The target is a TlpA family protein disulfide reductase from Bacteroidota.

Target sequence: MVYWKKIFSSFIILFITVVAAAQPKQGDQASEIALPSAKGDTIKLSSLKGKVVLLDFWASWCGPCRTANKGLAKIYDKFRDKGFEIYSVSFDDNKEDWIKAIKQDKIKWLQVNEPGKWDAKTAVDWDIYALPTTFLIDKDGLLLAMDLEGKALEKALKDLLED

Starting nanobody, numbered sequentially along the chain: AVQLQASGGGFVQPGGSLRLSCAASGFTFALYIMGWFRQAPGKEREFVSAILGFRGITYYADSVKGRFTISRDNSKNTVYLQMNSLRAEDTATYYCAATRSSNVENEERYKYWGQGTQVTVSS

Computed backbone of the complex, before any changes:
Amino acid sequence: MVYWKKIFSSFIILFITVVAAAQPKQGDQASEIALPSAKGDTIKLSSLKGKVVLLDFWASWCGPCRTANKGLAKIYDKFRDKGFEIYSVSFDDNKEDWIKAIKQDKIKWLQVNEPGKWDAKTAVDWDIYALPTTFLIDKDGLLLAMDLEGKALEKALKDLLED
Amino acid sequence: AVQLQASGGGFVQPGGSLRLSCAASGFTFALYIMGWFRQAPGKEREFVSAILGFRGITYYADSVKGRFTISRDNSKNTVYLQMNSLRAEDTATYYCAATRSSNVENEERYKYWGQGTQVTVSS
């Protein structure tokens, strides 16, 4: 039954681009993100395979996100040369506010943008209903953890990058 | 060194209960899916249950659904298996294990393994 359905469902799955938000699960492959940088170039999340990635959802108008950026900057400086990258998705509607916040917070890691706040496609796909939200992704693109920060994030990065 | 120390096994009558614990050290517990497997004498090791490190998602083999409850405490680096309504068929050595893969029933995906704890269900 399931395999017979798979043959028809492969055709129907392509037809059913059903927008039921798939809740991210630990151990699953990270869903693709392909969004423009400040320069306009599209950066794919999958292009970071081979690195440990912190996927970060934020916005310039999010006070706690702005505070978290300062801690992330220290962690990024510590691990960026050890196979760590941060892929930050901003939900800012105003690009000027986004770019100003990048400069003010001295952000040095990858930055992409998708306007629309909670209605942005990526916010729906990743079940984002609060900011900041982060996911830790291993070198093979598997989801490992959600909302690690500070010392917990540092310990996780040390463990993963010493593999 | 990585250690998974399983404990809480014992002898119990049919219909009884046991609570297994597995204390982890030497790796970042929160990054791992934790699972329980069991092996009875003369049988293949089989999946029992697993729990994700975030969102509290759990998995159970059909043979234990409704009787066993998996839980974890990330602050104590410990995974638990509450076993209720025990049957003779539950007699086995129970092993905890850790994986990064959502293919939770496939023992070959588990990187770290405990030494096991014996559960014996007998009249």
């Amino acid at each position: 039954m399931v395999y017979w359905k798979k043959i028809f469902s492969s055709f129907i799955i392509l037809f059913i681009t059903v927008v039921a938000a798939a809740q991210p699960k630990q151990g699953d492959q990270a869903s693709e993100i392909a969004l423009p940088s400040a320069k306009g170039d599209t950066i794919k999340l999958s292009s970071l395979k081979g690195k440990v990635v912190l996927l970060d959802f934020w916005a310039s108008w999010c006070g706690p996100c702005r505070t978290a950026n300062k801690g992330l900057a220290k962690i990024y400086d510590k691990f960026r040369d050890k196979g760590f990258e941060i892929y930050s998705v901003s939900f800012d509607d105003n690009k000027e506010d986004w770019i100003k916040a990048i400069k003010q917070d001295k952000i040095k890691w990858l930055q992409v943008n998708e306007p629309g706040k909670w209605d942005a496609k990526t916010a729906v796909d990743w079940d984002i209903y609060a900011l900041p939200t982060t996911f830790l992704i291993d070198k093979d693109g598997l989801l490992l953890a959600m909302d690690l920060e500070g010392k917990a994030l540092e310990k996780a990065l040390k463990d993963l990058l010493e593999d | 060194a990585v250690q998974l120390q399983a404990s809480g096994g014992g002898f119990v009558q049919p219909g009884g209960s046991l609570r297994l614990s597995c204390a982890a050290s030497g790796f970042t517990f929160a990054l791992y899916i934790m699972g329980w497997f069991r092996q009875a004498p003369g049988k293949e090791r089989e999946f029992v249950s697993a729990i994700l490190g975030f969102r509290g998602i759990t998995y159970y083999a059909d043979s234990v659904k409704g009787r066993f409850t998996i839980s974890r405490d990330n602050s104590k680096n410990t995974v638990y298996l509450q076993m209720n309504s025990l049957r003779a068929e539950d007699t086995a050595t129970y092993y905890c294990a850790a994986t990064r893969s959502s293919n939770v029933e496939n023992e070959e995906r588990y990187k770290y393994w405990g030494q096991g704890t014996q559960v014996t269900v007998s009249s």

All structures and binding effects here are computed predictions, untested by experiment.

## Variant 1: Y32R

Problem: Binder Y32, in CDR1, only grazes target Q26. How does Y32R compare in predicted affinity with the template, meaning the best design so far?

Solution: It closely matches the template, which stays. Arginine also just brushes Q26, suggesting little direct role for this side chain. Binder R100 gains a salt bridge to target D138, while binder R55 loses one to target D127.

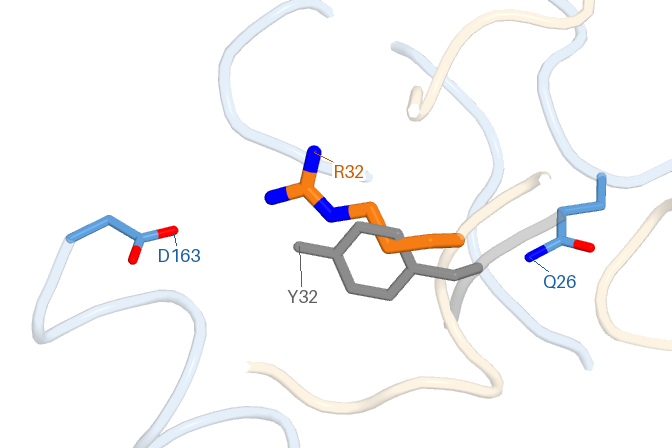
Y32R beside target Q26 and D163, with the old side chain gray, the new one orange and target residues blue. These views use one predicted model apiece and draw its polar contacts as dashes; the text counts only contacts that most of the models share.

## Variant 2: I33D

Problem: Binder I33, in CDR1, rests against target Q26. Is there any binding benefit from I33D?

Solution: None; it is a large predicted liability. No reliable bound arrangement emerges, perhaps because aspartate brings a charge where nonpolar packing is needed.

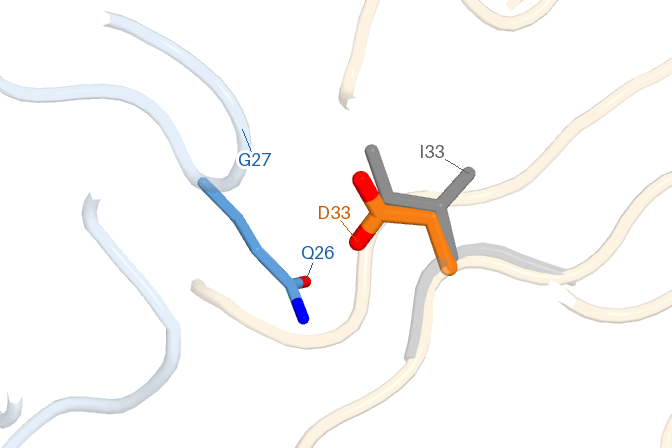
I33D overlaid on the template's pose, near target Q26 and G27.

## Variant 3: L31T

Problem: Binder L31, in CDR1, nestles against target helix residues A156 and L160, and its backbone hydrogen-bonds to target Q26. Describe how L31T binds compared with the template.

Solution: It is predicted to bind far more weakly and cannot be placed with confidence. Threonine is probably too short and polar for this hydrophobic patch.

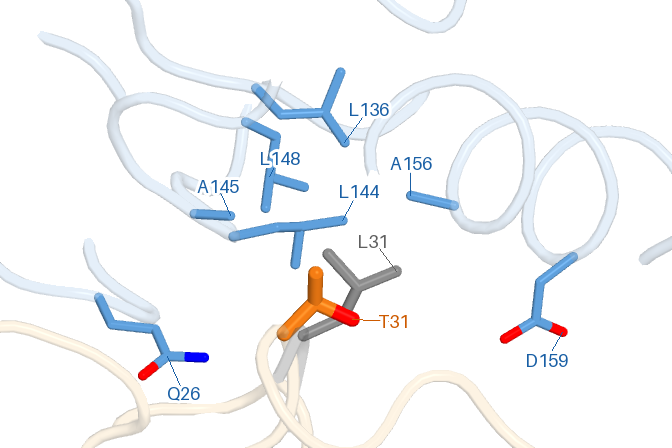
L31T overlaid on the template's pose, near target Q26, L144 and A156.

## Variant 4: F54P

Problem: Binder F54, in CDR2, lies against target K25, Q26 and strand residues L144 to M146. Would F54P bind any differently?

Solution: Yes, far more weakly in the prediction, with no dependable pose. Proline lacks a backbone NH and restricts the chain, so it may distort the loop besides removing the aromatic ring.

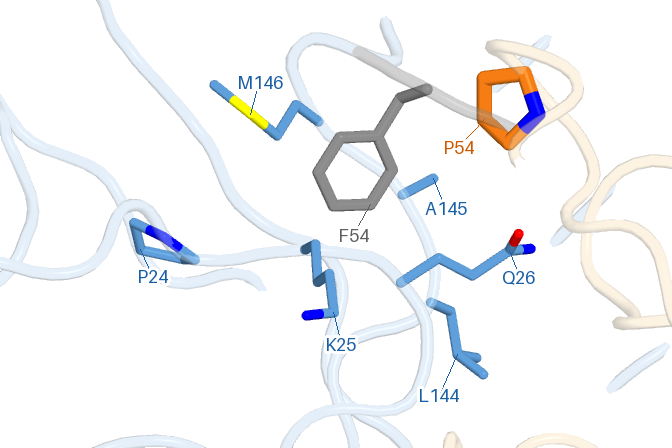
F54P beside target K25, Q26 and L144 to M146.

## Variant 5: Y32Q

Problem: Binder Y32 skims target Q26. What does Y32Q do to the strength of the complex?

Solution: Nothing notable is predicted. Glutamine makes equally slight contact, so the aromatic ring seems dispensable.

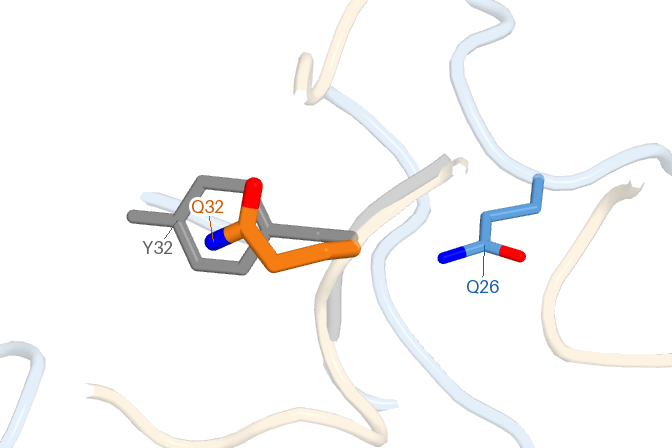
Y32Q beside target Q26.

## Variant 6: S101R

Problem: Binder S101, in CDR3, scarcely reaches target G27. How does S101R compare with the template in affinity?

Solution: It is predicted to outperform the template and replaces it. Arginine reaches target L142, and its long aliphatic stem plausibly suits that leucine. Binder R55 also gains a hydrogen bond to the target's W126 backbone, although binder T28 and F54 give up some contact.

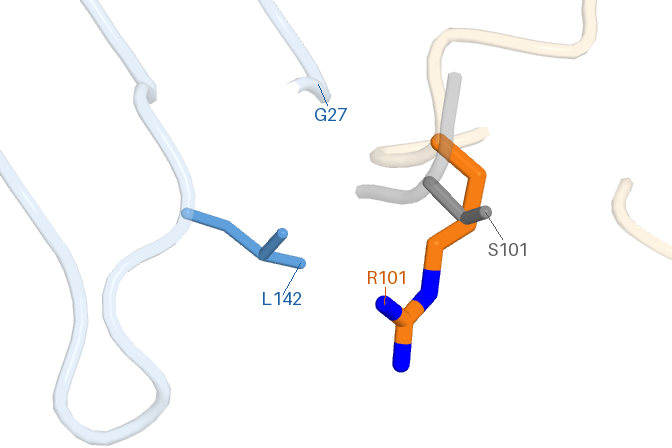
S101R beside target G27 and L142.

## Variant 7: S102F

Problem: Binder S102, in CDR3, sits against target G27, pairs with it backbone to backbone, and hydrogen-bonds to target D28. Does S102F offer any benefit?

Solution: No, predicted binding suffers greatly. Phenylalanine keeps the backbone bond and touches target K25, G27 and D28, but this packing apparently cannot replace the hydrogen bond to D28.

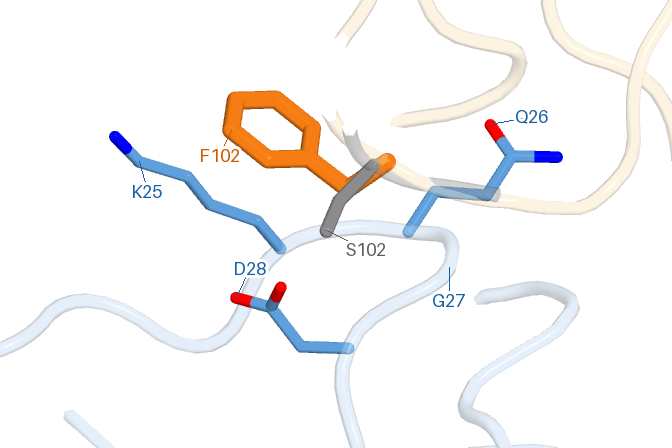
S102F beside target K25 to D28.

## Variant 8: N103D

Problem: Binder N103, in CDR3, has no lasting contact with the target. Describe how N103D binds relative to the template.

Solution: It is predicted to bind more tightly and becomes the template. Aspartate finds no steady partner either, and binder R55 loses its bond to target W126, so the contacts do not explain the gain.

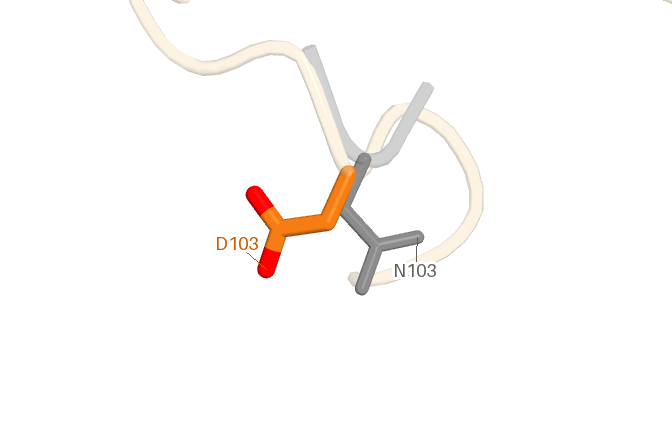
N103D, with no target residue close enough to draw.

## Variant 9: I57Y

Problem: Binder I57, in CDR2, lightly touches target K25. Would I57Y change binding?

Solution: Essentially no change is predicted, and the template stays. Tyrosine leans on K25 and binder R55 bonds to the target's D127 backbone, but these contacts seem to add little.

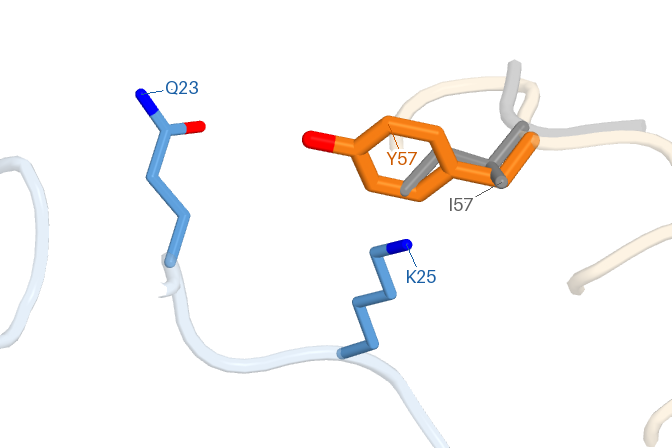
I57Y beside target Q23 and K25.

## Variant 10: R55G

Problem: Binder R55, in CDR2, now hydrogen-bonds to the target's P24 backbone and rests on target M146. What does R55G do to the complex's strength?

Solution: Nothing notable, by prediction, although glycine makes no steady contact. Arginine's partners shift between models, which suggests it is not an anchor.

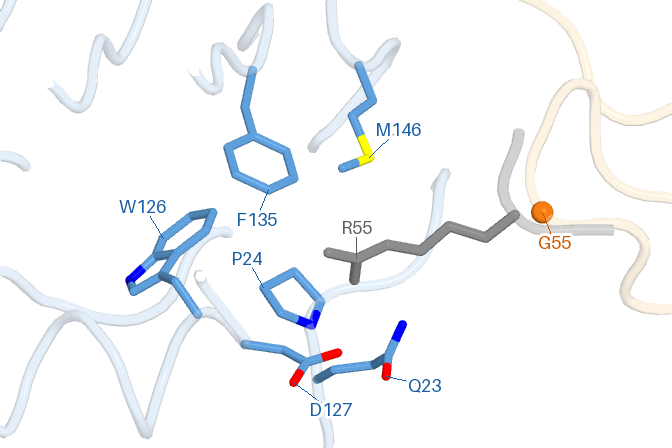
R55G near target P24, W126, D127 and M146.

## Variant 11: Y32F

Problem: Y32F removes the hydroxyl from binder Y32, which grazes target Q26. How does affinity compare with the template's?

Solution: Predicted affinity is a close match. Phenylalanine still only grazes Q26, while binder T28 gains contact with target A156. The hydroxyl appears unimportant.

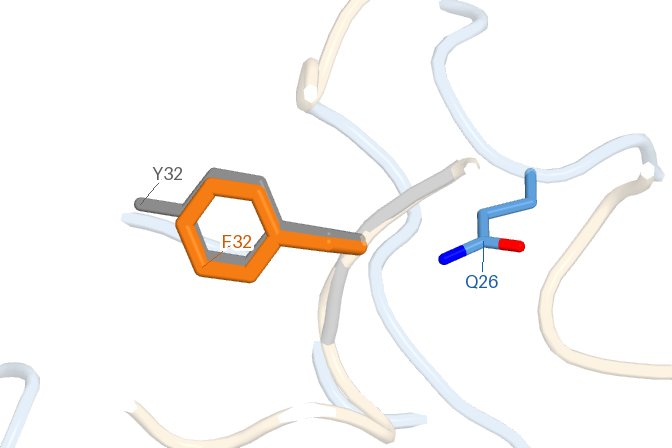
Y32F beside target Q26.

## Variant 12: Y32N

Problem: Y32N puts a small amide where binder Y32 brushes target Q26. Is there any binding benefit?

Solution: Neither benefit nor harm is predicted. Asparagine hardly meets Q26, and a new salt bridge from binder R100 to target D159 seems to count for little.

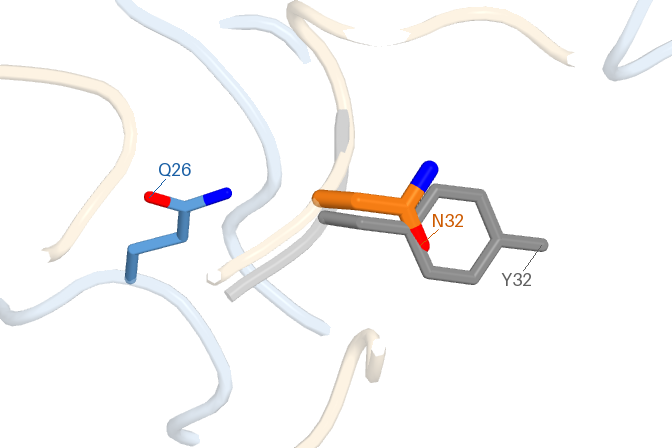
Y32N beside target Q26.

## Variant 13: T28K

Problem: Binder T28, in CDR1, touches and hydrogen-bonds to target helix residue D159. Describe how T28K binds compared with the template.

Solution: Modelled binding is far weaker, and no trustworthy pose appears. Despite its complementary charge, lysine may be too long to reproduce threonine's close fit against D159.

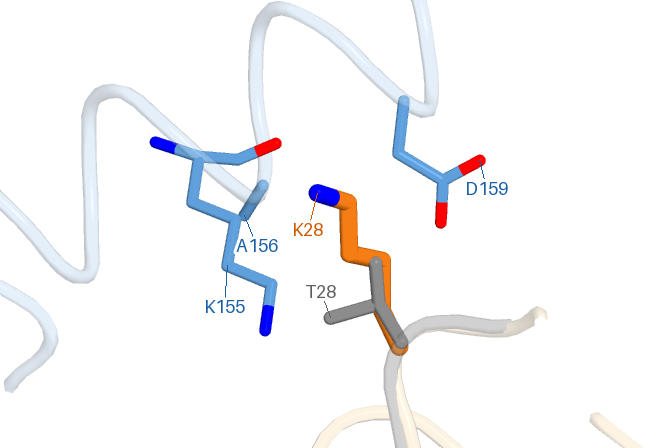
T28K overlaid on the template's pose, near target K155, A156 and D159.

## Variant 14: F54Q

Problem: Binder F54 now covers target Q26, L143, A145 and M146. Would F54Q bind any differently?

Solution: No, predicted binding is about the same, and F54 stays. Glutamine touches A145 and hydrogen-bonds to the M146 backbone, while binder A30, L31 and L52 gain contacts. These may offset the missing ring, suggesting that proline's problem lies largely in the backbone.

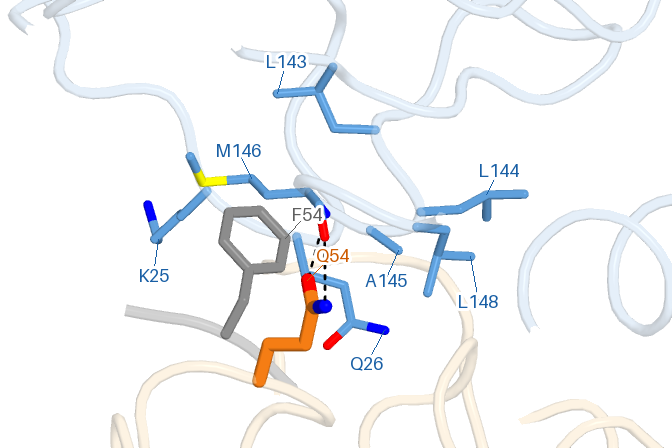
F54Q beside target Q26 and L143 to M146.

## Variant 15: Y32L

Problem: Y32L makes binder position 32, at the fringe of target Q26, aliphatic. What does it do to the complex?

Solution: It strengthens the modelled complex and joins the template. Leucine itself scarcely touches Q26, but binder F27, T28 and L31 gain packing against target D159, A156 and L144, respectively. Leucine may seat CDR1 better than the aromatic or polar alternatives do.

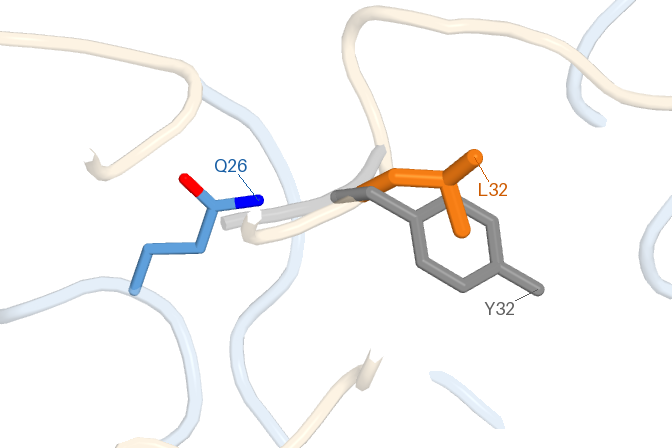
Y32L beside target Q26.

## Variant 16: G53K

Problem: Binder G53, in CDR2, hydrogen-bonds through its backbone to target Q26. How does G53K compare with the template?

Solution: It closely matches the template's predicted affinity and is not kept. Lysine preserves the bond, presumably because no side chain is required, though binder L31 loses its own bond to Q26.

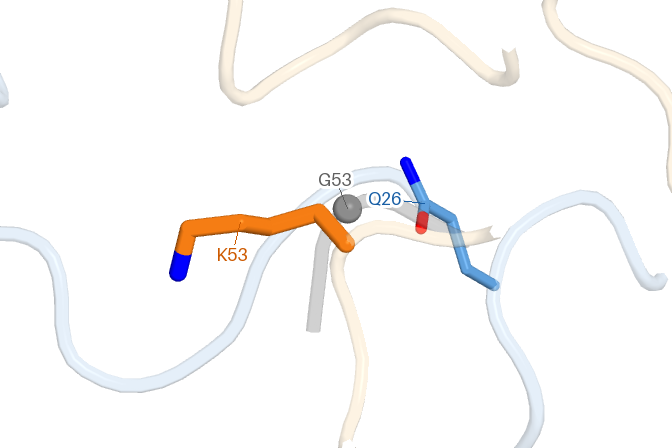
G53K beside target Q26.

## Variant 17: S102T

Problem: Binder S102 hydrogen-bonds to target G27 and D28. Is there any benefit from S102T, which adds a methyl group?

Solution: None; the predicted loss is large. Threonine holds no steady target contact, and binder R100 loses a salt bridge to target D163. Taken with S102F, this suggests the site needs both a hydroxyl and a small side chain.

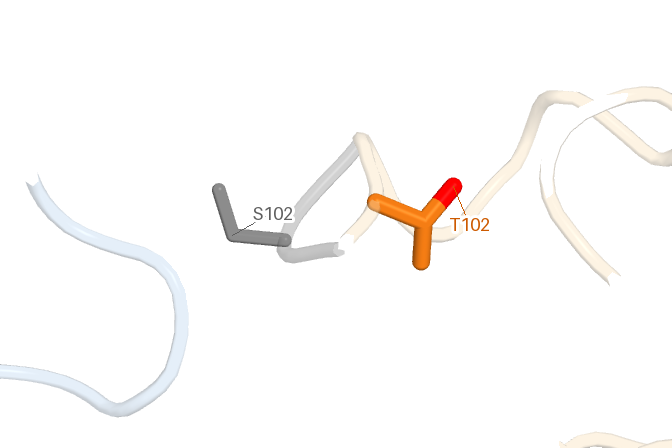
S102T with the template overlaid on the new pose and no target residue close enough to draw.

## Variant 18: R55Y

Problem: Binder R55 hydrogen-bonds to the target's P24 backbone. Describe how R55Y binds relative to the template.

Solution: It is predicted to bind much as the template does and is not kept. Tyrosine instead lies against target Q23 and M146, consistent with a tolerant position.

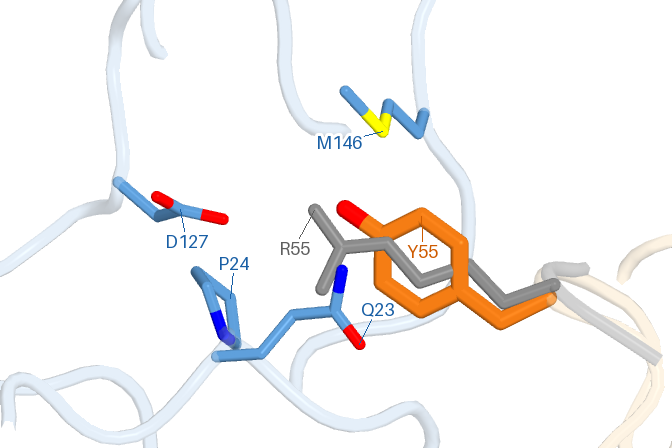
R55Y beside target Q23, P24, D127 and M146.

## What the predictions favor

The best design carries S101R, N103D and Y32L. Its predicted binding is far better than the starting nanobody's, and its interface is modelled with moderate confidence.

Final sequence: AVQLQASGGGFVQPGGSLRLSCAASGFTFALLIMGWFRQAPGKEREFVSAILGFRGITYYADSVKGRFTISRDNSKNTVYLQMNSLRAEDTATYYCAATRRSDVENEERYKYWGQGTQVTVSS

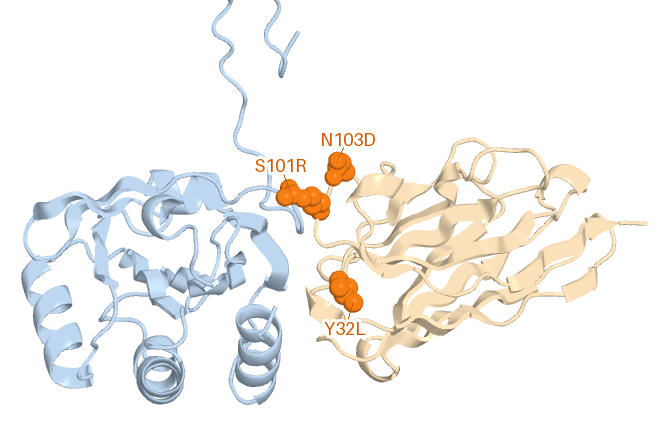
The final complex, with the target pale blue, the binder pale orange and side chains that differ from the start as orange spheres.

The predictions favor a binder that grips the target's K25 to D28 loop, using backbone hydrogen bonds from CDR1 and CDR2, nonpolar packing from binder I33 and the small hydroxyl side chain of binder S102. Against the target helix, they favor compact, hydrogen-bonding T28 and hydrophobic L31 on the binder. Along the target strand, they favor a long arginine at binder position 101 and phenylalanine or glutamine at 54. Binder L32 and D103 help with little or no direct contact, while positions 53, 55 and 57 tolerate the replacements tried.

On the binder, the predictions argue against extra bulk at 102, lysine at 28, a short polar residue at 31, negative charge at 33 and proline at 54.